# Substitutions in a minibinder against an ArsR-family regulator

The binder covered a mostly helical surface on an ArsR-family transcriptional regulator from a mine drainage metagenome. The target sequence may represent one domain of that protein.

Target: MTEETDACEVKSIEPVDIDQFEKLGEVLGVLSNKTRLAIITIALEHGSVCACRLQESLGLPQPTVTVHLQKLYSAGLLRKREAWRYTYYSIKEEYGTLLKAVLEGKQNTR

Starting binder, 74 residues: MITKDEVDDFMDAFADAFLAKVNSKNSSDEEIEDLMSSYLQQFRDLLQEESDLSSDTIDEIIEELREKLESLLS

Modelled complex:
């Protein structure tokens, strides 16, 4: 009666629509970069940041910081606010919990 | 890590920053050449540190940026 010799011990799995993970995959792909993780850490700590402060803090060329910010923004992780000569970036509220959890993973890679 | 398909984004950003710097003051030819050398080295450093690209591929990419910067000056 029991079928221990089935090819797989797991009973049939209901279909999963993998397209539901497209956005999450994009977000995780953008997070797979040490410079972008550092930018996120600074933005979470300080609330909002501008490119010039990131250049100073990270010791990176302006064009490098600009591309990283654009990739984070295009993935939907950042909110942008313009104030005269500067653009400020902050973490979108809906990603705050996820990003803090990702950064706590840093302790697990020691 | 910078992927190969991201390289153009960084190259374009470096070229834009170079042109903006050149246009922001009345630079001598020597100052422009020093700026170009500095930007090319910074981009090479970026690719060496942040990509899996081979040394030969990086050399080709740096030459492409050099040509782009030179075309902006003429």
């Amino acid at each position: 009666m029991t079928e221990e010799t089935d090819a797989c011990e797991v009973k049939s799995i209901e279909p999963v629509d993998i397209d539901q993970f497209e956005k999450l995959g994009e977000v995780l792909g953008v997070l797979s970069n040490k410079t972008r993780l550092a930018i996120i850490t600074i933005a979470l700590e300080h609330g909002s940041v501008c490119a010039c402060r990131l250049q100073e803090s990270l010791g990176l060329p302006q064009p490098t910081v600009t591309v990283h910010l654009q990739k984070l923004y295009s993935a939907g992780l950042l909110r942008k606010r313009e104030a005269w000569r500067y653009t400020y970036y902050s973490i979108k509220e809906e990603y705050g919990t996820l990003l803090k959890a990702v950064l706590e993973g840093k302790q697990n890679t020691r | 890590m910078i992927t190969k398909d991201e390289v153009d984004d960084f190259m374009d950003a470096f070229a834009d920053a170079f042109l903006a710097k050149v246009n922001s003051k009345n630079s001598s030819d020597e100052e422009i050449e020093d700026l170009m050398s500095s930007y090319l080295q910074q981009f090479r450093d970026l690719l060496q540190e942040e990509s899996d690209l081979s040394s030969d591929t990086i050399d080709e990419i740096i030459e492409e940026l050099r040509e782009k910067l030179e075309s902006l000056l003429s």

On the target, the site ran from the loop residue P61 along a helix bearing P63, T64, T66, V67, H68, Q70 and K71, with N33 and R36 alongside. The binder approached it with its first and second helices. Each round compared a substituted binder with the incumbent, the best design up to that point. All structures and binding effects were computed, and none was tested experimentally.

## 1. D9E/E50D

Against the incumbent, the predicted outcome for D9E/E50D was a wash. In the binder's first helix, D9 had formed a salt bridge with target K71, whereas E9 only grazed target Q70. In the second, E50 had brushed target N33, K34 and T35, whereas D50 formed a salt bridge with R36.

The pose also shifted. Binder E6 lost its bridge to target R36, binder F10 moved from target T64 and H68 toward Q70 and K71, and the backbone of binder M1 hydrogen-bonded to K71. Gains and losses may have cancelled, and the starting design was retained.

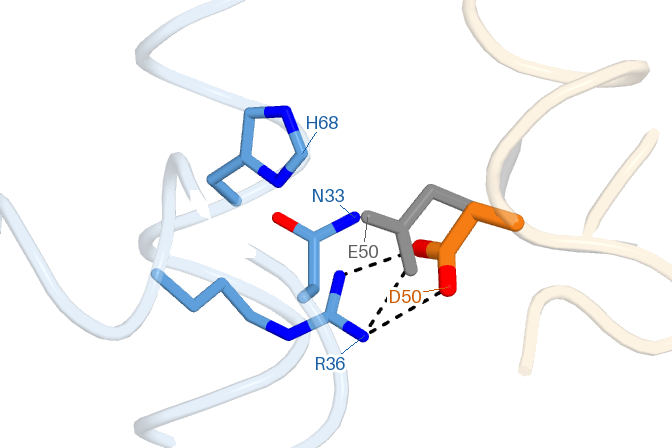
E50D near target N33, R36 and H68, with the old binder laid onto the new pose, the old side chain gray, the new one orange and target residues blue. Each close-up shows one of several predicted models, with close polar atoms joined by dashes; some don't hold up in repeat predictions, and the text doesn't count them.

## 2. E6K

The complex bearing E6K was predicted to be far looser than the incumbent's. Binder E6, in the first helix, had formed salt bridges with target R36 and K71 and rested against the latter. The variant could not be placed reliably, plausibly because lysine brought a positive charge toward residues that were already positive.

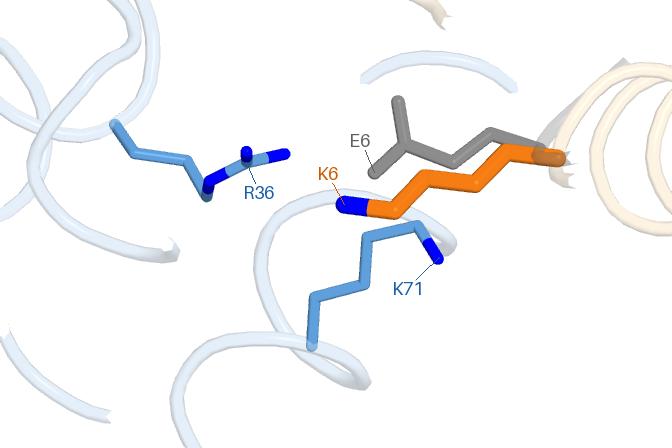
E6K laid onto the earlier pose, with target R36 and K71.

## 3. D9M

With D9M included, the binder was expected to underperform the incumbent by a wide margin. Methionine removed the charge that had paired with target K71, and no dependable pose emerged. Since round 1 had lost that same bridge without net cost, a hydrophobic side chain at this polar position may have been part of the problem.

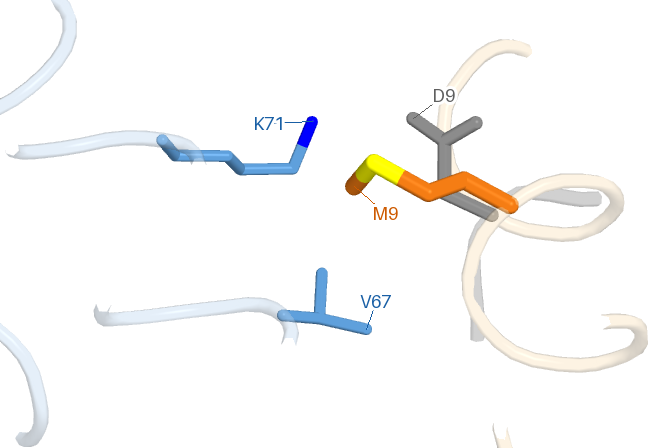
D9M laid onto the earlier pose, with target V67 and K71.

## 4. A17G

Set against the incumbent, A17G showed far inferior predicted binding. The methyl group of binder A17 had lain against target P63, and without it the model found no convincing arrangement. Glycine both removes that nonpolar contact and tends to destabilize helices, so either effect could have contributed.

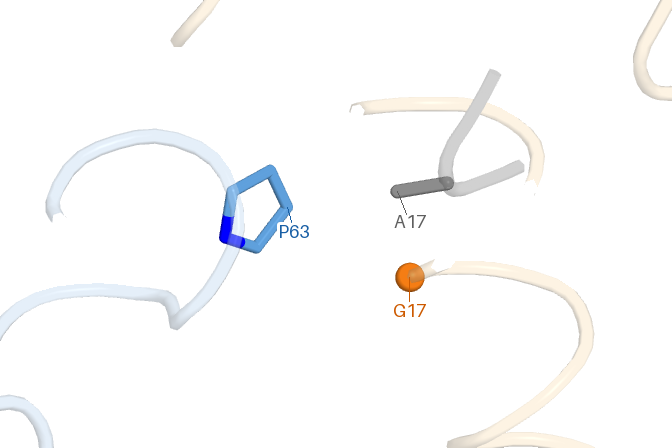
A17G beside target P63.

## 5. A13R

A13R was predicted to reduce binding sharply. Binder A13, one helical turn before A17, had also touched target P63, and the variant's placement was uncertain. A long, charged arginine was probably a poor match for the nonpolar proline ring and its surroundings.

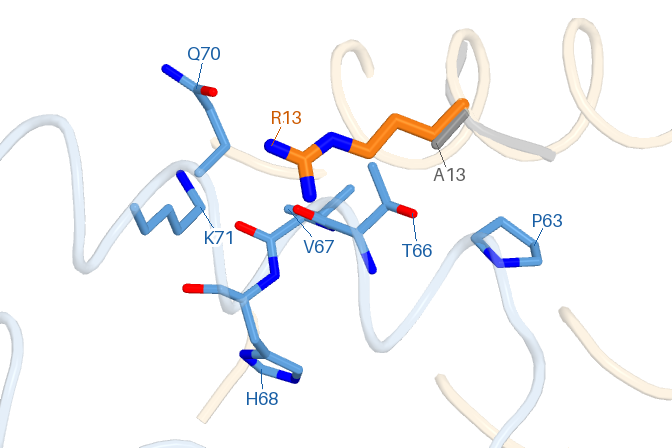
A13R laid onto the earlier pose, with target P63, T66, V67, H68, Q70 and K71.

## 6. M1Q

The computed outcome for M1Q was a large loss relative to the incumbent. Binder M1, in the N-terminal loop, had made only glancing contact with target S32 and N33, yet the glutamine variant had no reliable pose. Those contacts did not explain so large an effect.

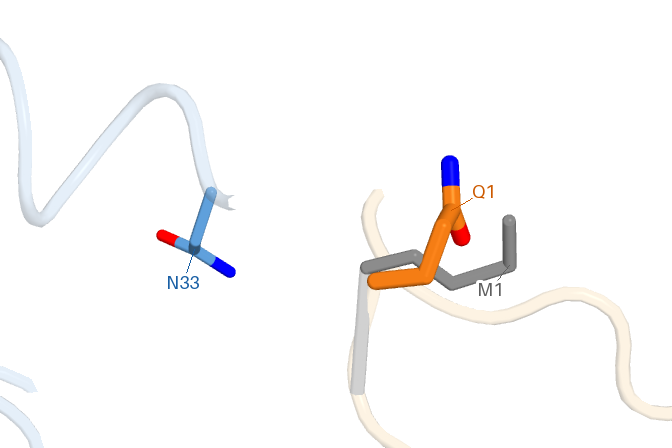
M1Q laid onto the earlier pose, with target N33.

## 7. A13I

The complex bearing A13I was predicted to be tighter than the incumbent's. Where alanine had reached only target P63, isoleucine also packed against T66 and V67. The pose shifted, bringing binder F10 against target K71, binder F14 against target V67 and binder Y39 against target P63.

Binder D9 lost its bridge to target K71, while binder E6 kept its own but lost its packing there and its bridge to target R36. The broader nonpolar contact apparently outweighed these losses, and A13I was carried forward.

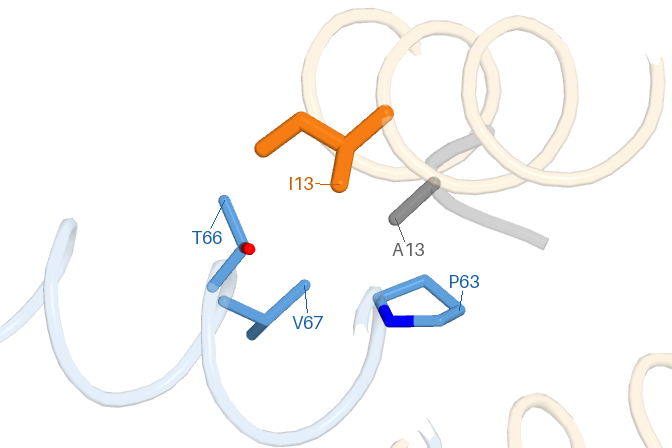
A13I with target P63, T66 and V67.

## 8. E6D

A binder carrying E6D was expected to underperform the new incumbent. Both glutamate and aspartate formed a salt bridge with target K71, so the contacts alone did not account for the decline. Aspartate, shorter by one methylene, may have made the bridge with poorer geometry or supported the helix less well.

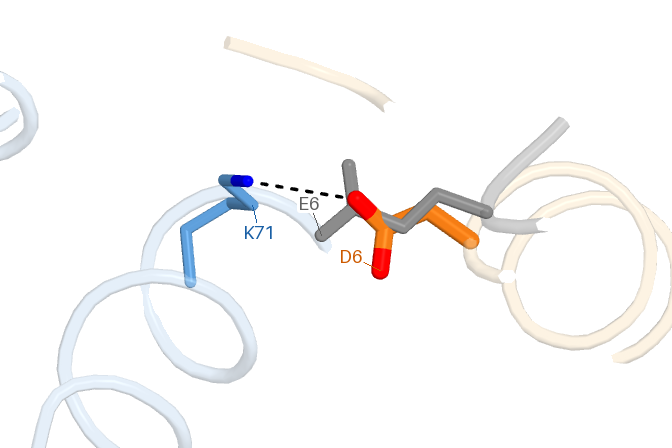
E6D beside target K71.

## 9. I13M

Compared with the incumbent, the modelled binding of I13M was far inferior. Binder I13 had fitted against target P63, T66 and V67, but methionine yielded no trustworthy pose. Hydrophobicity alone thus seemed insufficient. Alanine had been tolerated and isoleucine preferred, while methionine and arginine fared badly, suggesting that the site favored a compact side chain over a long, flexible one.

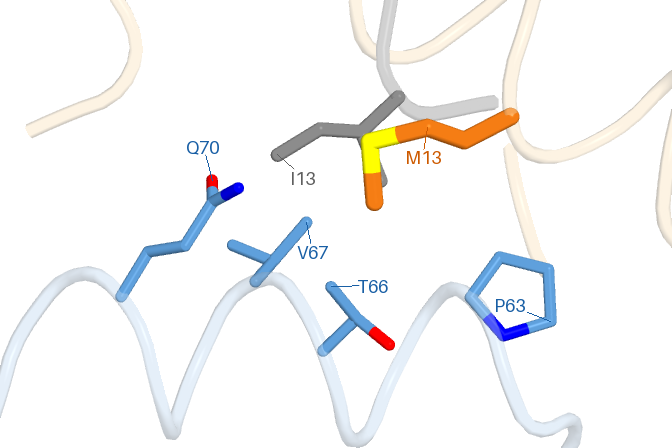
I13M with target P63, T66, V67 and Q70.

## 10. A17V/E50H

The prediction for A17V/E50H was a steep reduction in binding. In the incumbent, binder A17 touched target P63, and binder E50 now made a hydrogen bond to target N33 and a salt bridge with R36. The variant could not be positioned with confidence. Valine may have crowded the proline, and histidine lacked the negative charge for the bridge, but their effects could not be separated.

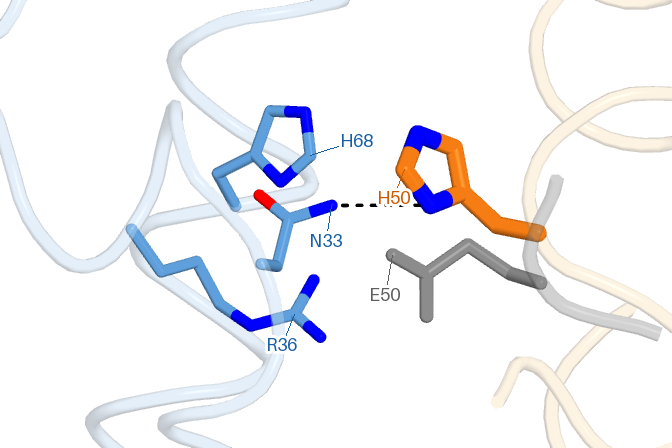
E50H with target N33, R36 and H68.

## 11. F10K

Relative to the incumbent, F10K gave a large predicted loss. The ring of binder F10 had packed against target V67 and K71, and the lysine variant had no well-defined pose. The substitution probably cost both the aromatic surface covering the valine and a neutral neighbor for the target's own lysine.

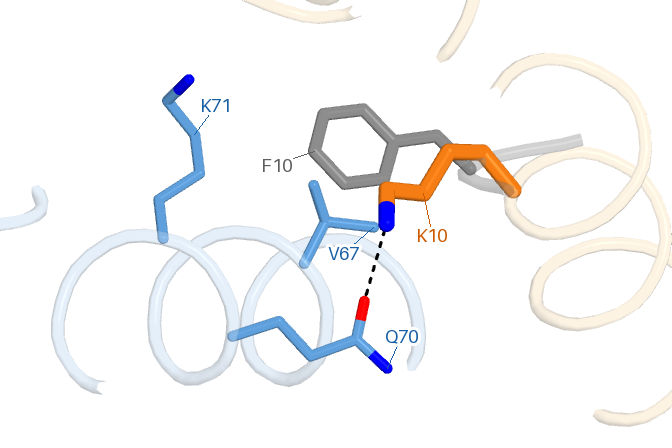
F10K with target V67, Q70 and K71.

## 12. E6H/F14M

The complex with E6H/F14M was computed to be much looser than the incumbent's. Binder E6 had supplied the salt bridge to target K71, and binder F14 had covered target P63 and V67. No reliable pose remained once the acid and the phenyl ring were replaced. Either change could have been responsible, although the result agreed with the earlier preference for glutamate at position 6.

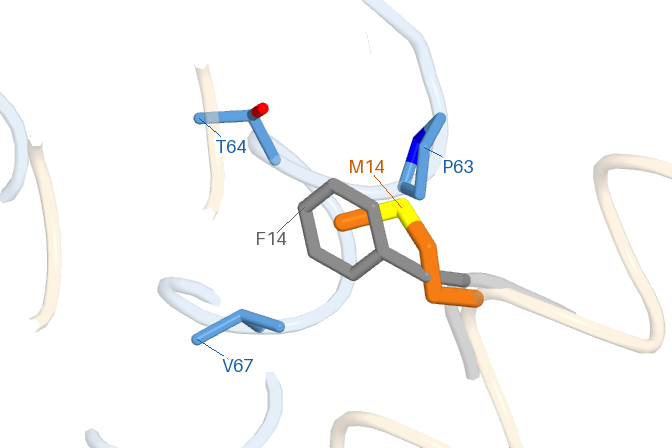
F14M laid onto the earlier pose, with target P63, T64 and V67.

## 13. I2V/E50Q

With I2V/E50Q in place, the binder was expected to fall far short of the incumbent. In the binder's N-terminal loop, V2 skimmed target K71 just as I2 had, and binder E6 gained packing against that lysine. Binder Q50 hydrogen-bonded to target R36, but lost the salt bridge and the hydrogen bond to target N33. The missing charge was a plausible cause, though a contribution from I2V could not be excluded.

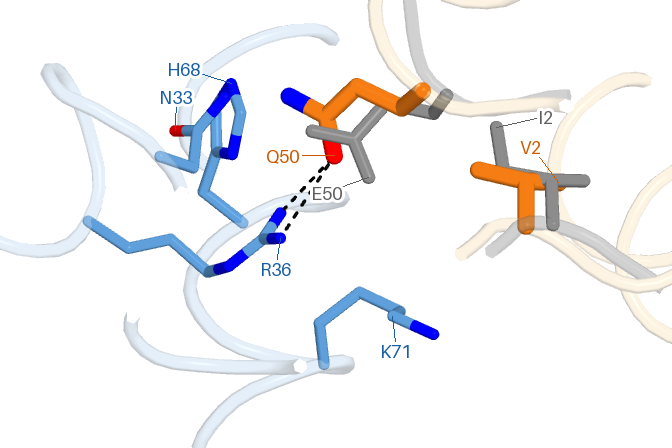
I2V/E50Q with target N33, R36, H68 and K71.

## 14. E50D

When E50D was set against the incumbent, its predicted binding was superior. Aspartate kept the salt bridge with target R36 but gave up the hydrogen bond to target N33, so added contacts did not explain the gain. The shorter acid may have held its charge in place with less loss of flexibility.

The same substitution had been part of the neutral result in round 1, where D9E accompanied it and A13I was absent. Here it was isolated, and it was carried forward.

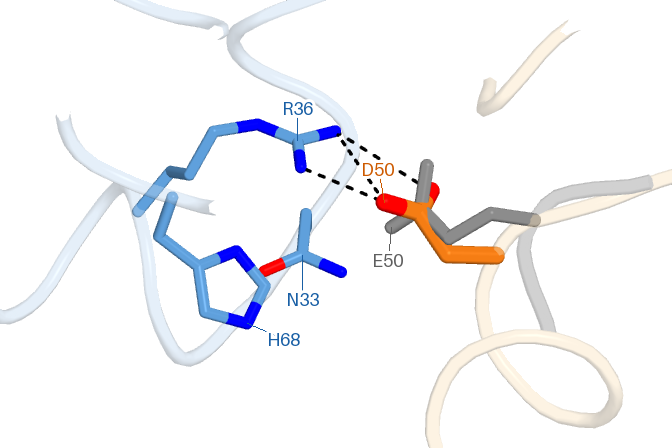
E50D with target N33, R36 and H68.

## 15. T3Y/S38Q

T3Y/S38Q was predicted to enhance binding. Binder T3, in the N-terminal loop, had made no persistent contact, whereas Y3 lightly touched target K71. Position 38, in the binder's second helix, had no lasting target contact as either serine or glutamine. Elsewhere, binder D50 gained a hydrogen bond to target N33.

That bond, the tyrosine contact or the greater helix propensity of glutamine may have helped. Neither substitution could be credited alone, and both entered the incumbent.

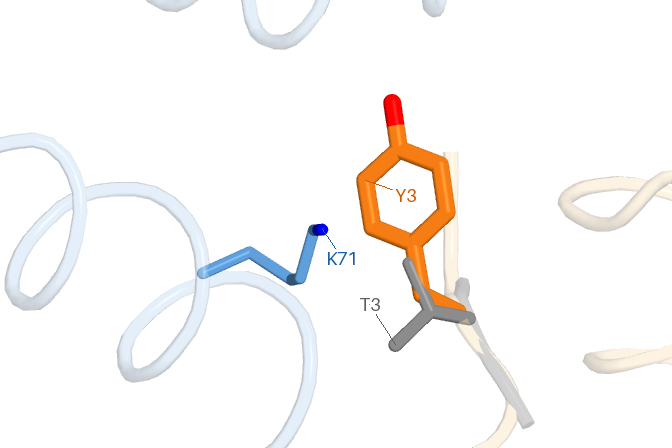
T3Y beside target K71.

## 16. N26D

The modelled outcome for N26D was essentially level with the incumbent. Binder position 26 lay in a loop and made no sustained target contact before or after the change. The added charge was probably too remote to matter, and the substitution was not kept.

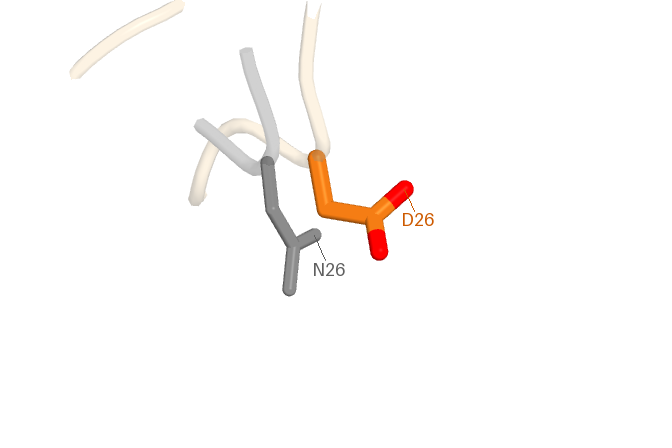
N26D, with no target residue close enough to be drawn.

## 17. L46F

The complex bearing L46F was predicted to be far looser than the incumbent's. Binder L46, in the second helix, had packed against target V67, while phenylalanine reached V67, H68 and K71. The wider contact brought no benefit, perhaps because the rigid ring crowded a space that leucine already filled well. Leucine was retained.

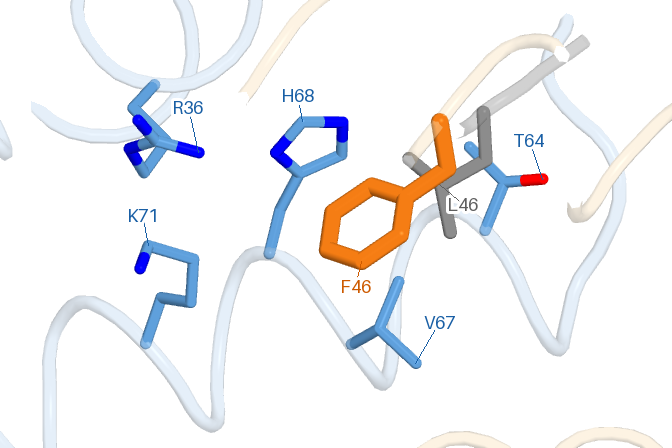
L46F with target R36, T64, V67, H68 and K71.

## The final design and the target's preferences

The best design was the round 15 variant, which carried T3Y/A13I/S38Q/E50D. Its predicted binding was far better than that of the starting design, and its interface was modelled with confidence.

Final binder: MIYKDEVDDFMDIFADAFLAKVNSKNSSDEEIEDLMSQYLQQFRDLLQEDSDLSSDTIDEIIEELREKLESLLS

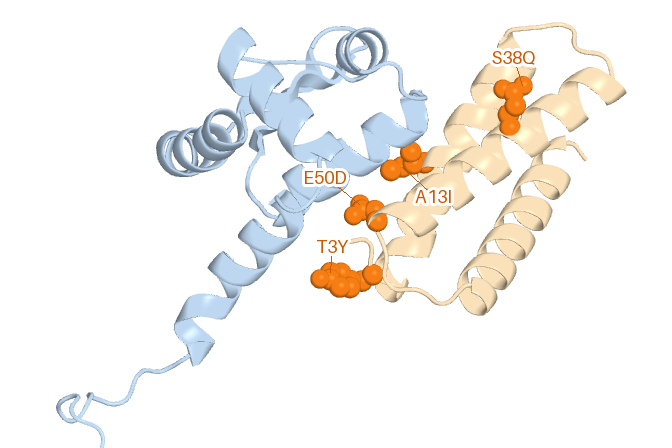
The final complex, with the target pale blue, the binder pale orange and the side chains that differ from the start as orange spheres.

The predictions favored a closely fitted nonpolar core over target P63 and V67. Binder I13 covered both and extended to target T66 and Q70, with compact, branched isoleucine the best residue tried there. Binder F10 and F14 supplied aromatic surface, although F14 was never changed alone. Alanine suited binder position 17 against target P63, and leucine suited position 46 against target V67. Binder Y39 and Q42, both untested, rested on target P63 and P61 respectively.

Around that core, the models favored acids of particular lengths opposite the target's basic residues: glutamate at binder position 6 for target K71, and aspartate at position 50 for target R36 and N33. Binder M1, whose backbone hydrogen-bonded to target K71, was best left unchanged, and Y3 and Q38 were supported only as a pair.

The predictions argued against positive charge at binder positions 6, 10 and 13, methionine at 9 or 13, glycine at 17 and phenylalanine at 46. Both variants that removed the acid at position 50 also fared poorly, though each carried a second substitution. Overall, this surface appeared to reward matched shape and well-placed negative charge more than added bulk.